How can a binder cover a greasy patch of protein while satisfying the charged groups around it? This site on bacterial holo-[acyl-carrier-protein] synthase poses that problem, with aromatic and aliphatic side chains lying among lysines, an arginine and acidic residues.

Target sequence: MPIGLGVDIITISRMRDVLETGGKVFMDKVFTPWEQQRAETHPDRVAYLAMTFAAKEAIFKTFGIGWETGVQFKEIEVRDGEHGEPIPVLTGRFAELASGRDVSRVLLSLSYDGDYAVAVATLSK

Starting nanobody sequence: QVQLVESGGGLVQAGGSLRLSCAASGSISSILVMGWYRQAPGKERELVAAISSGGSTDYADSVKGRFTISRDNAKNTVYLQMNSLKPEDTAVYYCNFVFLRYSGGVSDFPDYWGKGTPVTVSS

Predicted structure:
Amino acid sequence: MPIGLGVDIITISRMRDVLETGGKVFMDKVFTPWEQQRAETHPDRVAYLAMTFAAKEAIFKTFGIGWETGVQFKEIEVRDGEHGEPIPVLTGRFAELASGRDVSRVLLSLSYDGDYAVAVATLSK
Amino acid sequence: QVQLVESGGGLVQAGGSLRLSCAASGSISSILVMGWYRQAPGKERELVAAISSGGSTDYADSVKGRFTISRDNAKNTVYLQMNSLKPEDTAVYYCNFVFLRYSGGVSDFPDYWGKGTPVTVSS
């Protein structure tokens, strides 16, 4: 039974702009080394990064917390499952938060079309 | 609304040093990246140095070893220590802050630029 739901939408062009302005420093703040490397093999690097960012935001929303709580972007890593499905991996303080709420499963679905990337996340006990 | 105020520019002889600072004020949300850019006459604006809120840094190759970026998160301020200055460093220096803004279920990365502080390095 789901106990949380989150959604986020971001424009791919805004991600492109911030990658240009923030460069490596922005990349290292938001994305794990695995995600950065995976983006280089995706057909649309910027769309991949936008979806991945939206995924992290959607997951944050399911917990009802903001970035001010000290939780870091890189404590959520979005991996590929065996069939290409997005698999969130939680670490650090975020993993402790999930454990404290008896969260056993975080489901994630991503998509993009045109200039929009969207992510939906659910929490289950 | 966010305002960025640069200070510390001026005229200096080659080999000298300057320290730039840039403070953000107004409706401050989460700061992701703070950076310094420069633009010489007739040239495009280029990155000089950037620092994340977590302390990770990047530098243009032309300034590595001579310039140091640092931050004071409590004051929402970024600094650029510029040592061993060369005439080629002559430019208007701009600060830029990239924020994470979250409003109405939509994430955005607004950025703001300072007005610039001129630096002139004489021979």
């Amino acid at each position: 039974m789901p106990i949380g739901l989150g959604v986020d939408i971001i424009t791919i062009s805004r991600m492109r702009d911030v990658l240009e302005t923030g460069g490596k420093v922005f990349m290292d703040k938001v994305f794990t080394p695995w995600e950065q490397q995976r983006a280089e093999t995706h057909p649309d690097r910027v769309a991949y990064l936008a979806m991945t960012f939206a995924a992290k935001e959607a997951i944050f929303k399911t917990f009802g917390i903001g970035w001010e709580t000290g939780v870091q972007f890189k404590e959520i890593e979005v991996r590929d499952g065996e069939h290409g499905e997005p698999i969130p991996v939680l670490t650090g303080r975020f993993a402790e938060l999930a454990s404290g709420r008896d969260v056993s499963r975080v489901l994630l679905s991503l998509s993009y079309d045109g200039d929009y990337a969207v992510a939906v996340a659910t929490l289950s006990k | 609304q966010v305002q960025l105020v640069e200070s510390g520019g001026g005229l200096v002889q080659a080999g000298g040093s300057l320290r730039l600072s840039c403070a953000a004020s107004g409706s401050i949300s989460s700061i992701l990246v703070m950076g310094w850019y420069r633009q010489a006459p007739g040239k495009e604006r280029e990155l000089v140095a950037a620092i994340s809120s977590g302390g990770s840094t990047d530098y243009a190759d032309s300034v590595k070893g001579r310039f140091t970026i640092s931050r004071d998160n409590a004051k929402n301020t970024v600094y650029l220590q510029m040592n061993s200055l060369k005439p080629e460093d002559t430019a208007v220096y701009y600060c830029n802050f990239v924020f994470l803004r979250y409003s109405g279920g939509v994430s955005d990365f607004p950025d703001y630029w300072g007005k610039g502080t001129p630096v002139t390095v004489s021979s």

All structures and effects on binding here are computed, not measured. Numbering runs sequentially along each chain, without an antibody scheme. Each trial mutates the baseline, meaning the best nanobody so far.

Trial 1. Binder Phe109 in CDR3 lies against target Ile10, Met15, Val18, Phe26 and Phe53, and its backbone hydrogen-bonds to Arg14. What does p.Phe109Leu do?

Result: The modelled interface deteriorates sharply, leaving no reliable pose. In this sequence context, the smaller leucine may fill the hydrophobic patch too loosely.

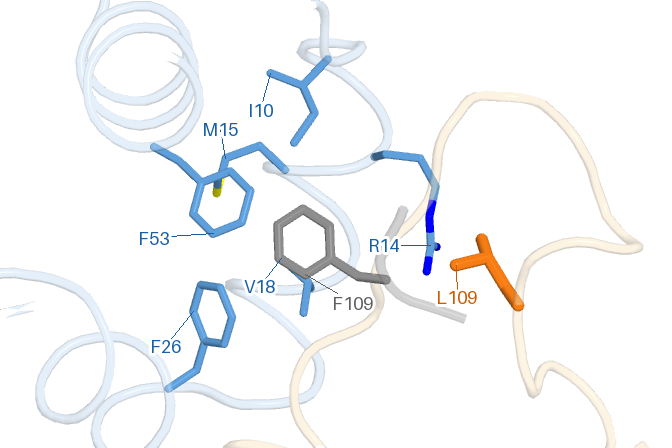
Binder p.Phe109Leu is overlaid on the earlier pose near target Ile10, Phe26 and Phe53, with the old side chain gray, the new one orange and target residues blue. The close-ups each come from a single predicted structure, whose polar contacts are dashed; only those that persist from model to model count as bonds in the text.

Trial 2. Asn96 in CDR3 only grazes target Thr21. What follows from p.Asn96Lys?

Result: The modelled interface holds about level, so the baseline stays. Lysine reaches Thr21 and hydrogen-bonds to it, while binder Tyr102 trades target Lys61 for Glu57. These contacts bring no evident net benefit.

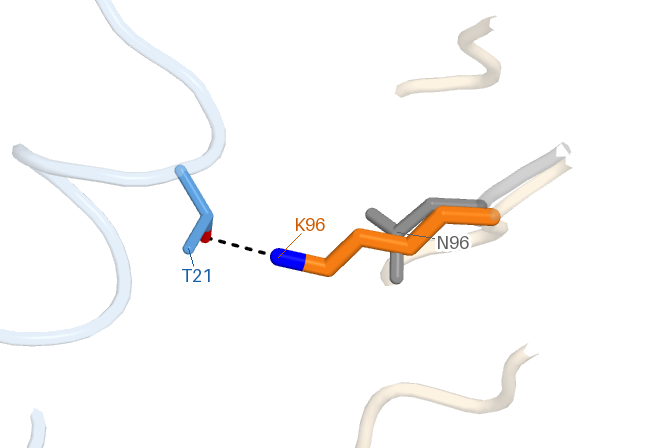
Binder p.Asn96Lys is shown beside target Thr21.

Trial 3. The backbone of Gly105 in CDR3 hydrogen-bonds to target Lys61. How does p.Gly105Arg fare?

Result: The modelled interface deteriorates severely, and no dependable pose emerges. The loop may need glycine's flexibility, or arginine may be repelled by the lysine.

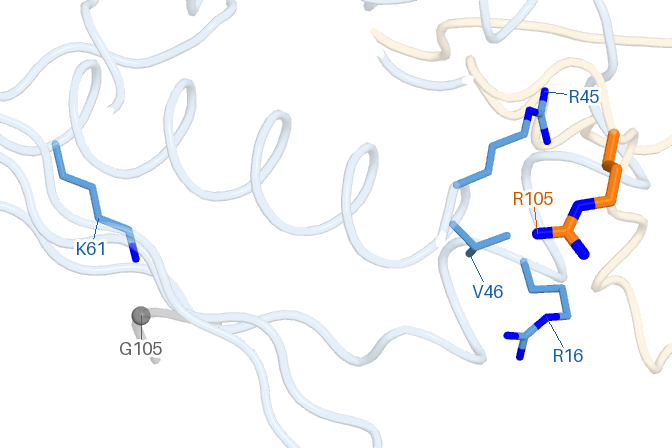
Binder p.Gly105Arg is overlaid on the earlier pose near target Arg16, Arg45, Val46 and Lys61.

Trial 4. Leu100 in CDR3 rests against target Phe53, Trp67 and Phe73. What is the effect of p.Leu100Ser?

Result: The modelled interface is essentially unchanged, and the baseline stands. Serine keeps only Phe73, and binder Ser107 replaces Gly105 as the partner of target Lys61. The loop seems able to accommodate a smaller residue here.

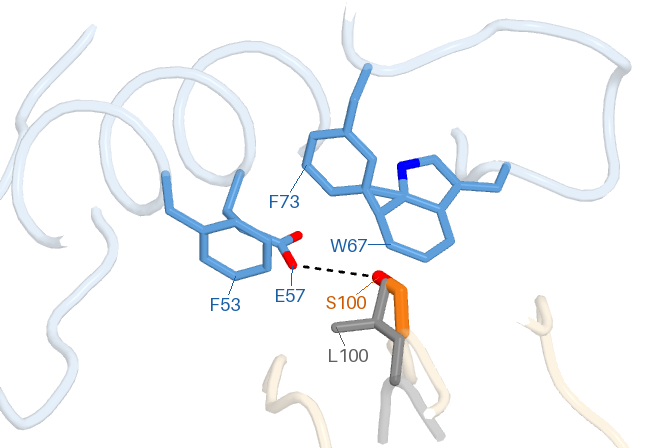
Binder p.Leu100Ser is shown with target Phe53, Trp67 and Phe73.

Trial 5. Binder Leu32 touches target Phe26, Ser52 touches Lys29, Asp58 touches Lys24, and Ser107 hydrogen-bonds to Asp8. What happens when p.Leu32Gly, p.Ser52Asn, p.Asp58Glu and p.Ser107Gly are combined?

Result: The modelled interface deteriorates greatly, with no credible pose. Two new glycines remove side chains and could loosen the loops, but no single mutation can be blamed.

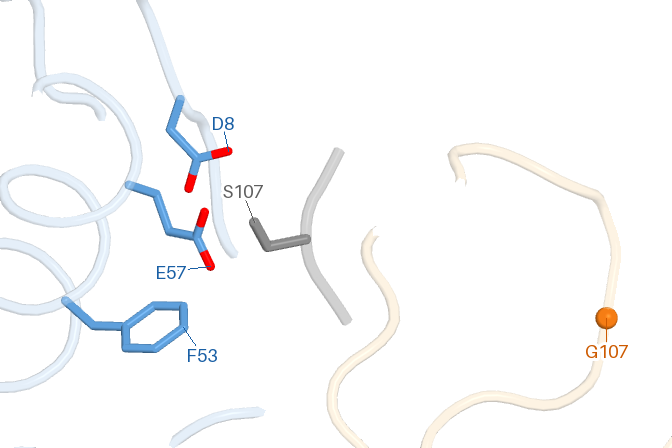
Binder p.Ser107Gly is overlaid on the earlier pose near target Asp8, Phe53 and Glu57.

Trial 6. Ser52 in CDR2 sits against target Lys29. What does p.Ser52Asn do alone?

Result: The modelled interface improves, and this becomes the baseline. Asparagine retains Lys29, touches target Val25 and hydrogen-bonds to its backbone. The longer reach of the amide probably outweighs the loss of binder Ser107's bond to target Asp8.

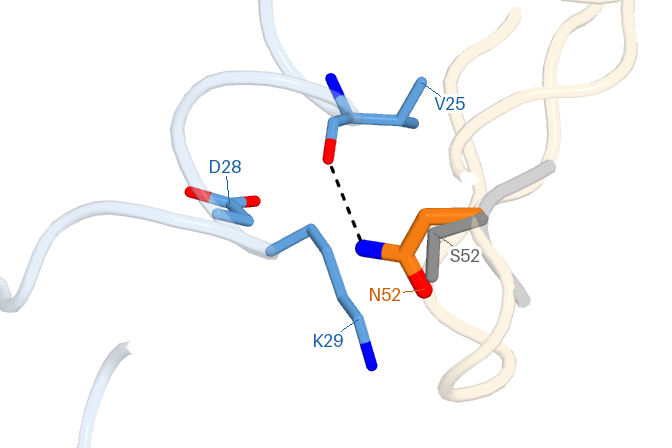
Binder p.Ser52Asn is shown with target Val25, Asp28 and Lys29.

Trial 7. Tyr102 in CDR3 leans on target Lys61. What comes of removing its hydroxyl with p.Tyr102Phe?

Result: There is little change in the modelled interface, so tyrosine stays. Phenylalanine keeps the Lys61 contact, suggesting that the ring suffices for it.

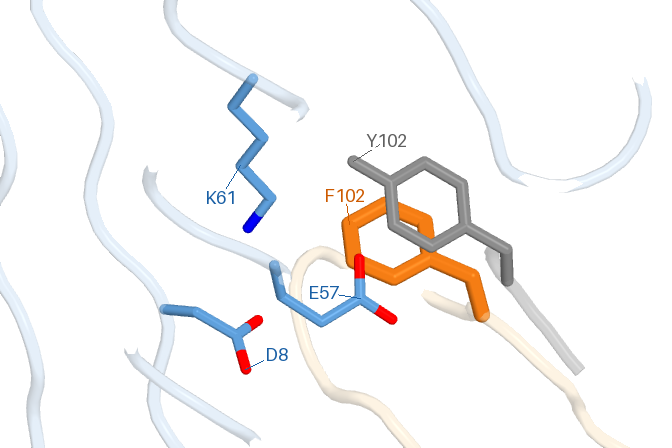
Binder p.Tyr102Phe is shown with target Asp8, Glu57 and Lys61.

Trial 8. Binder Phe109 still contacts target Ile10, Met15, Val18, Phe26 and Phe53. What comes of adding a hydroxyl with p.Phe109Tyr?

Result: The modelled interface deteriorates sharply, and the pose becomes uncertain. A polar tip is probably costly to bury among these greasy side chains.

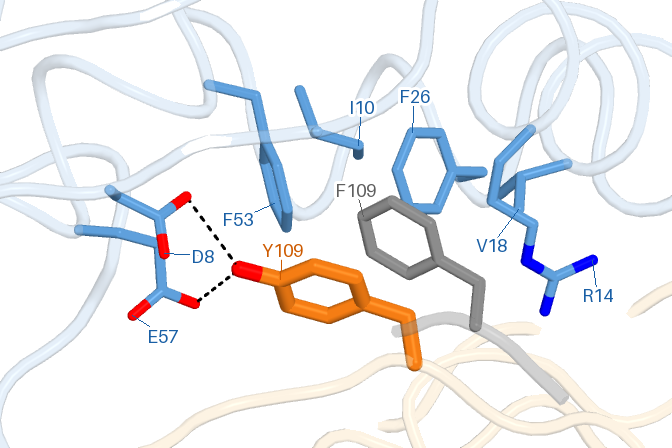
Binder p.Phe109Tyr is shown with target Ile10, Val18, Phe26 and Phe53.

Trial 9. Gly54 in CDR2 scarcely reaches target Lys29. How does p.Gly54Leu fare?

Result: The modelled interface improves, and leucine joins the baseline. It lies against Lys29, plausibly along the lysine's hydrocarbon stem. Binder Ser56 and the Thr57 backbone also gain hydrogen bonds to target Asp28 and Lys24, respectively, suggesting a better seated loop.

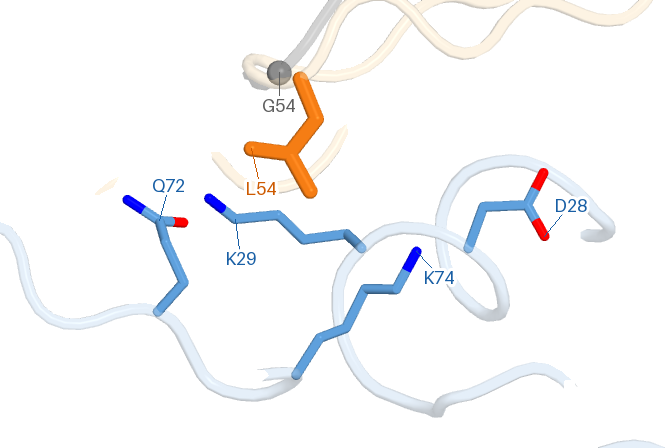
Binder p.Gly54Leu is shown with target Asp28, Lys29, Gln72 and Lys74.

Trial 10. Binder Phe109 now lies against target Arg14 as well as its hydrophobic partners. What does p.Phe109Tyr do in this baseline?

Result: Again the modelled interface deteriorates greatly. Tyrosine hydrogen-bonds to target Glu57 but keeps only Ile10 and Phe53 of the former contacts. Satisfying the hydroxyl seems to draw the ring away from the patch.

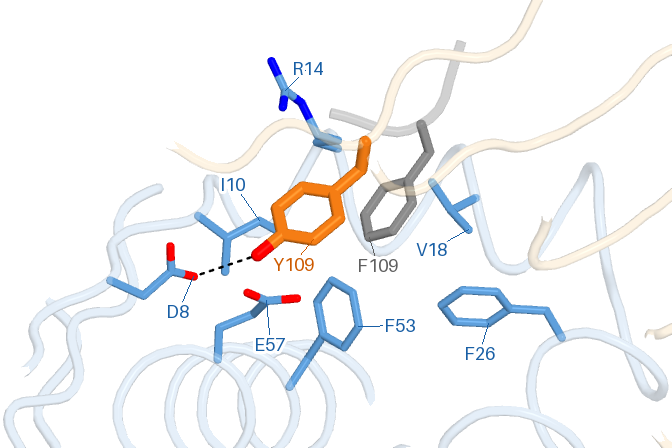
Binder p.Phe109Tyr is shown with target Ile10, Phe26, Phe53 and Glu57.

Trial 11. Binder Asn52 touches target Val25 and Lys29 and bonds to the Val25 backbone. What follows from the reversion p.Asn52Ser?

Result: The modelled interface deteriorates severely. Serine hardly reaches either residue, and the hydrogen bonds from binder Ser56 and Thr57 vanish too. Asparagine appears to position the rest of CDR2.

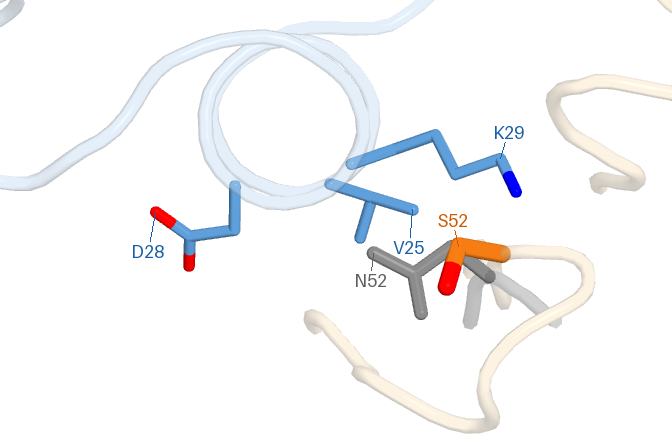
Binder p.Asn52Ser is shown with target Val25, Asp28 and Lys29.

Trial 12. Binder Val33 touches target Gly22, Val25 and Phe26, Asp58 touches Lys24, Leu100 touches Trp67 and Phe73, and Tyr102 now hydrogen-bonds to Glu57. What is the joint effect of p.Val33Thr, p.Asp58Leu, p.Leu100Val and p.Tyr102Trp?

Result: The modelled interface deteriorates greatly, and the nanobody adopts a different pose. Binder Trp102 finds a broad surface including target Phe60, Trp67 and Phe73, while Thr33 and Leu58 move to target Thr21. Extensive new contacts apparently fail to replace the old fit, though individual effects cannot be separated.

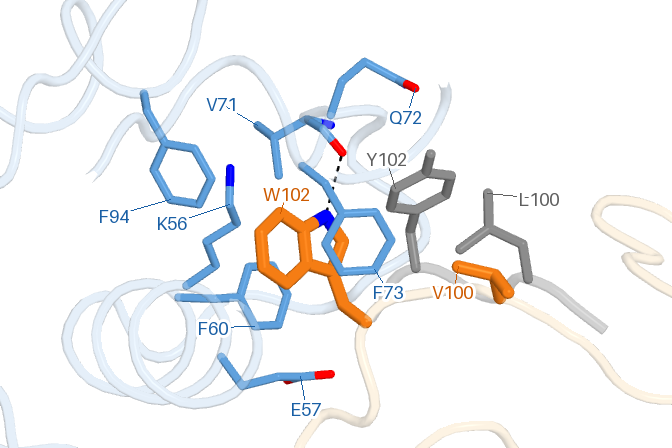
Binder p.Tyr102Trp and p.Leu100Val are shown near target Glu57, Phe60 and Phe73, with the old binder overlaid on the new pose.

Trial 13. Ser56 in CDR2 hydrogen-bonds to target Asp28. What does p.Ser56Phe do?

Result: The modelled interface deteriorates. Phenylalanine touches Asp28 without bonding, and binder Thr57 loses its bond to target Lys24. A bulky nonpolar ring probably suits this charged edge poorly.

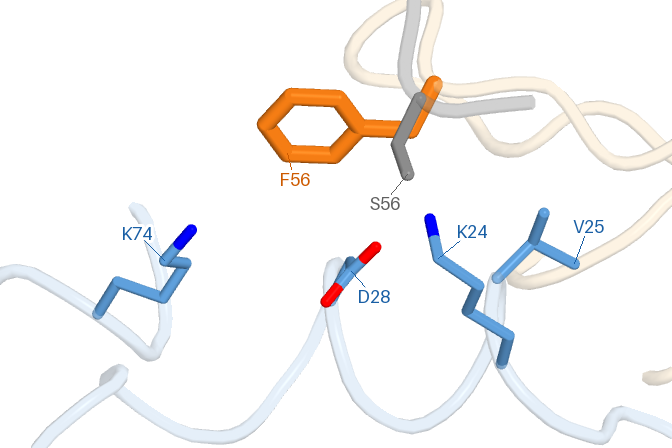
Binder p.Ser56Phe is shown with target Lys24, Val25, Asp28 and Lys74.

Trial 14. Val33 in CDR1 nestles against target Gly22, Val25 and Phe26. How does p.Val33Ser fare?

Result: The modelled interface deteriorates sharply, and the pose shifts. Serine makes no lasting target contact, presumably being too small and polar for this surface.

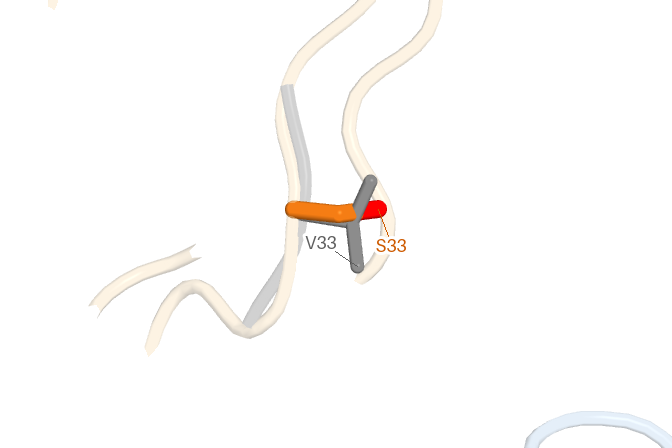
Binder p.Val33Ser is shown with the old binder overlaid on the new pose and no target residue close enough to draw.

Trial 15. Binder Ser56 bonds to target Asp28, Val98 grazes Val18 and Thr21, Val106 grazes Ile9 and Arg14, and Phe109 occupies the hydrophobic patch. What happens with p.Ser56Asp, p.Val98Ile, p.Val106Asn and p.Phe109Leu together?

Result: The modelled interface improves, and all four enter the baseline. Binder Ile98 settles against target Val18 and Thr21, Asn106 meets Ile9, and Ser107 regains hydrogen bonding to Asp8. Binder Leu109 keeps target Ile10, Val18, Phe26 and Phe53. The larger Ile98 may compensate for the leucine that fares badly alone in trial 1, but no mutation can be credited separately. Binder Asp56 even puts a like charge beside target Asp28, so it may simply be tolerated.

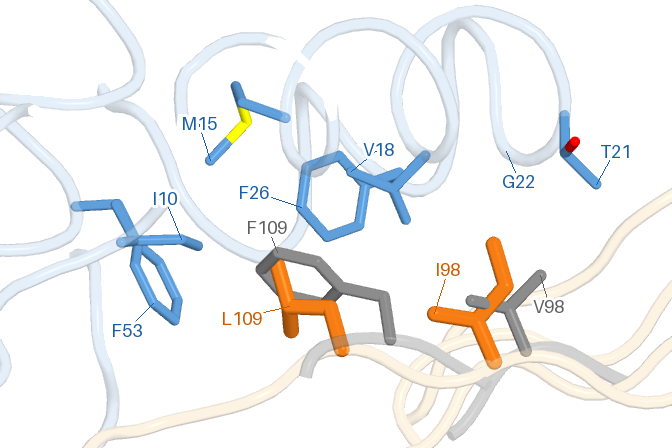
Binder p.Phe109Leu and p.Val98Ile are shown with target Ile10, Val18, Thr21, Phe26 and Phe53.

Trial 16. Binder Val33 touches target Val25 and Phe26, Asn52 bonds to the Val25 backbone, Ser53 bonds to Lys29, and Thr57 skims Val25. What follows from p.Val33Trp, p.Asn52Leu, p.Ser53Trp and p.Thr57Tyr together?

Result: The modelled interface deteriorates severely, leaving no trustworthy pose. Crowding by three large rings and the loss of two hydrogen-bonding side chains could each contribute.

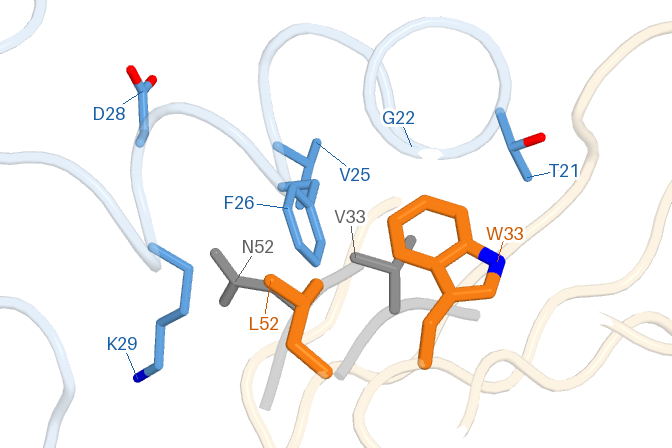
Binder p.Val33Trp and p.Asn52Leu are shown with target Val25, Phe26 and Lys29.

Trial 17. Thr57 in CDR2 makes only glancing contact with target Val25. What does p.Thr57Val do?

Result: The modelled interface stays much the same, and threonine is kept. The similarly shaped valine remains just as peripheral, so the hydroxyl seems to matter little.

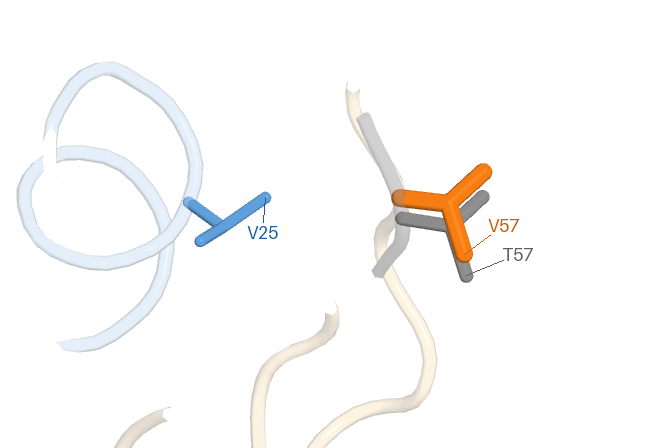
Binder p.Thr57Val is shown beside target Val25.

Trial 18. Binder Val33 rests on target Val25 and Phe26. What is the effect of p.Val33Pro?

Result: The modelled interface deteriorates greatly, and no reliable pose is found. Although nonpolar, proline constrains the backbone and lacks an amide hydrogen, so it may distort the end of CDR1.

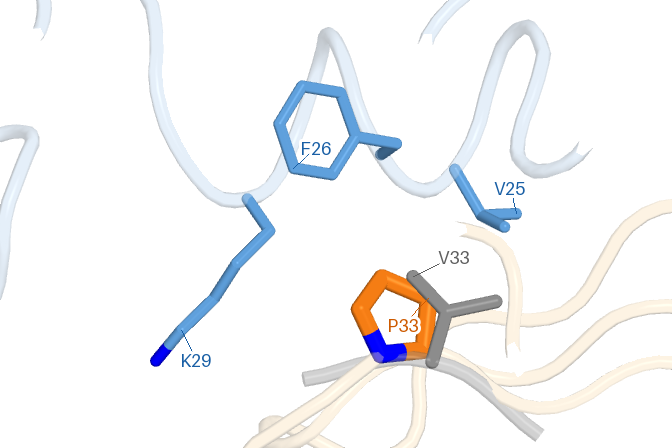
Binder p.Val33Pro is overlaid on the earlier pose near target Val25, Phe26 and Lys29.

The best design overall comes from trial 15 and carries p.Ser52Asn, p.Gly54Leu, p.Ser56Asp, p.Val98Ile, p.Val106Asn and p.Phe109Leu. Its modelled interface is confidently predicted and far better than the starting one.

Final nanobody sequence: QVQLVESGGGLVQAGGSLRLSCAASGSISSILVMGWYRQAPGKERELVAAINSLGDTDYADSVKGRFTISRDNAKNTVYLQMNSLKPEDTAVYYCNFIFLRYSGGNSDLPDYWGKGTPVTVSS

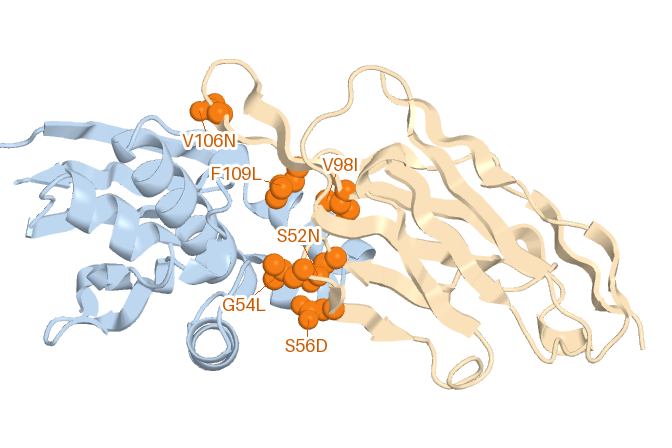
The final complex is shown with the target pale blue, the binder pale orange and side chains that differ from the start as orange spheres.

The predictions favor a nonpolar center on this target. Binder position 109 needs a hydrophobic side chain against target Ile10, Val18, Phe26 and Phe53: phenylalanine, or leucine in the combination that includes Ile98. Binder Val33 suits target Val25 and Phe26, and every trial replacing it fares much worse.

Around that center, the predictions favor binder Asn52 bonding to the target's Val25 backbone, Leu54 against target Lys29, and a glycine at 105 beside target Lys61. The final model also pairs binder Tyr37, Ser53, Ser107 and Asp108 with target Thr21, Lys29, Asp8 and Arg14, respectively, though none is tested alone. Binder positions 57, 96, 100 and 102 each accept a substitution with little effect. The choices to avoid are tyrosine at 109, serine or proline at 33, serine at 52, arginine at 105 and phenylalanine at 56.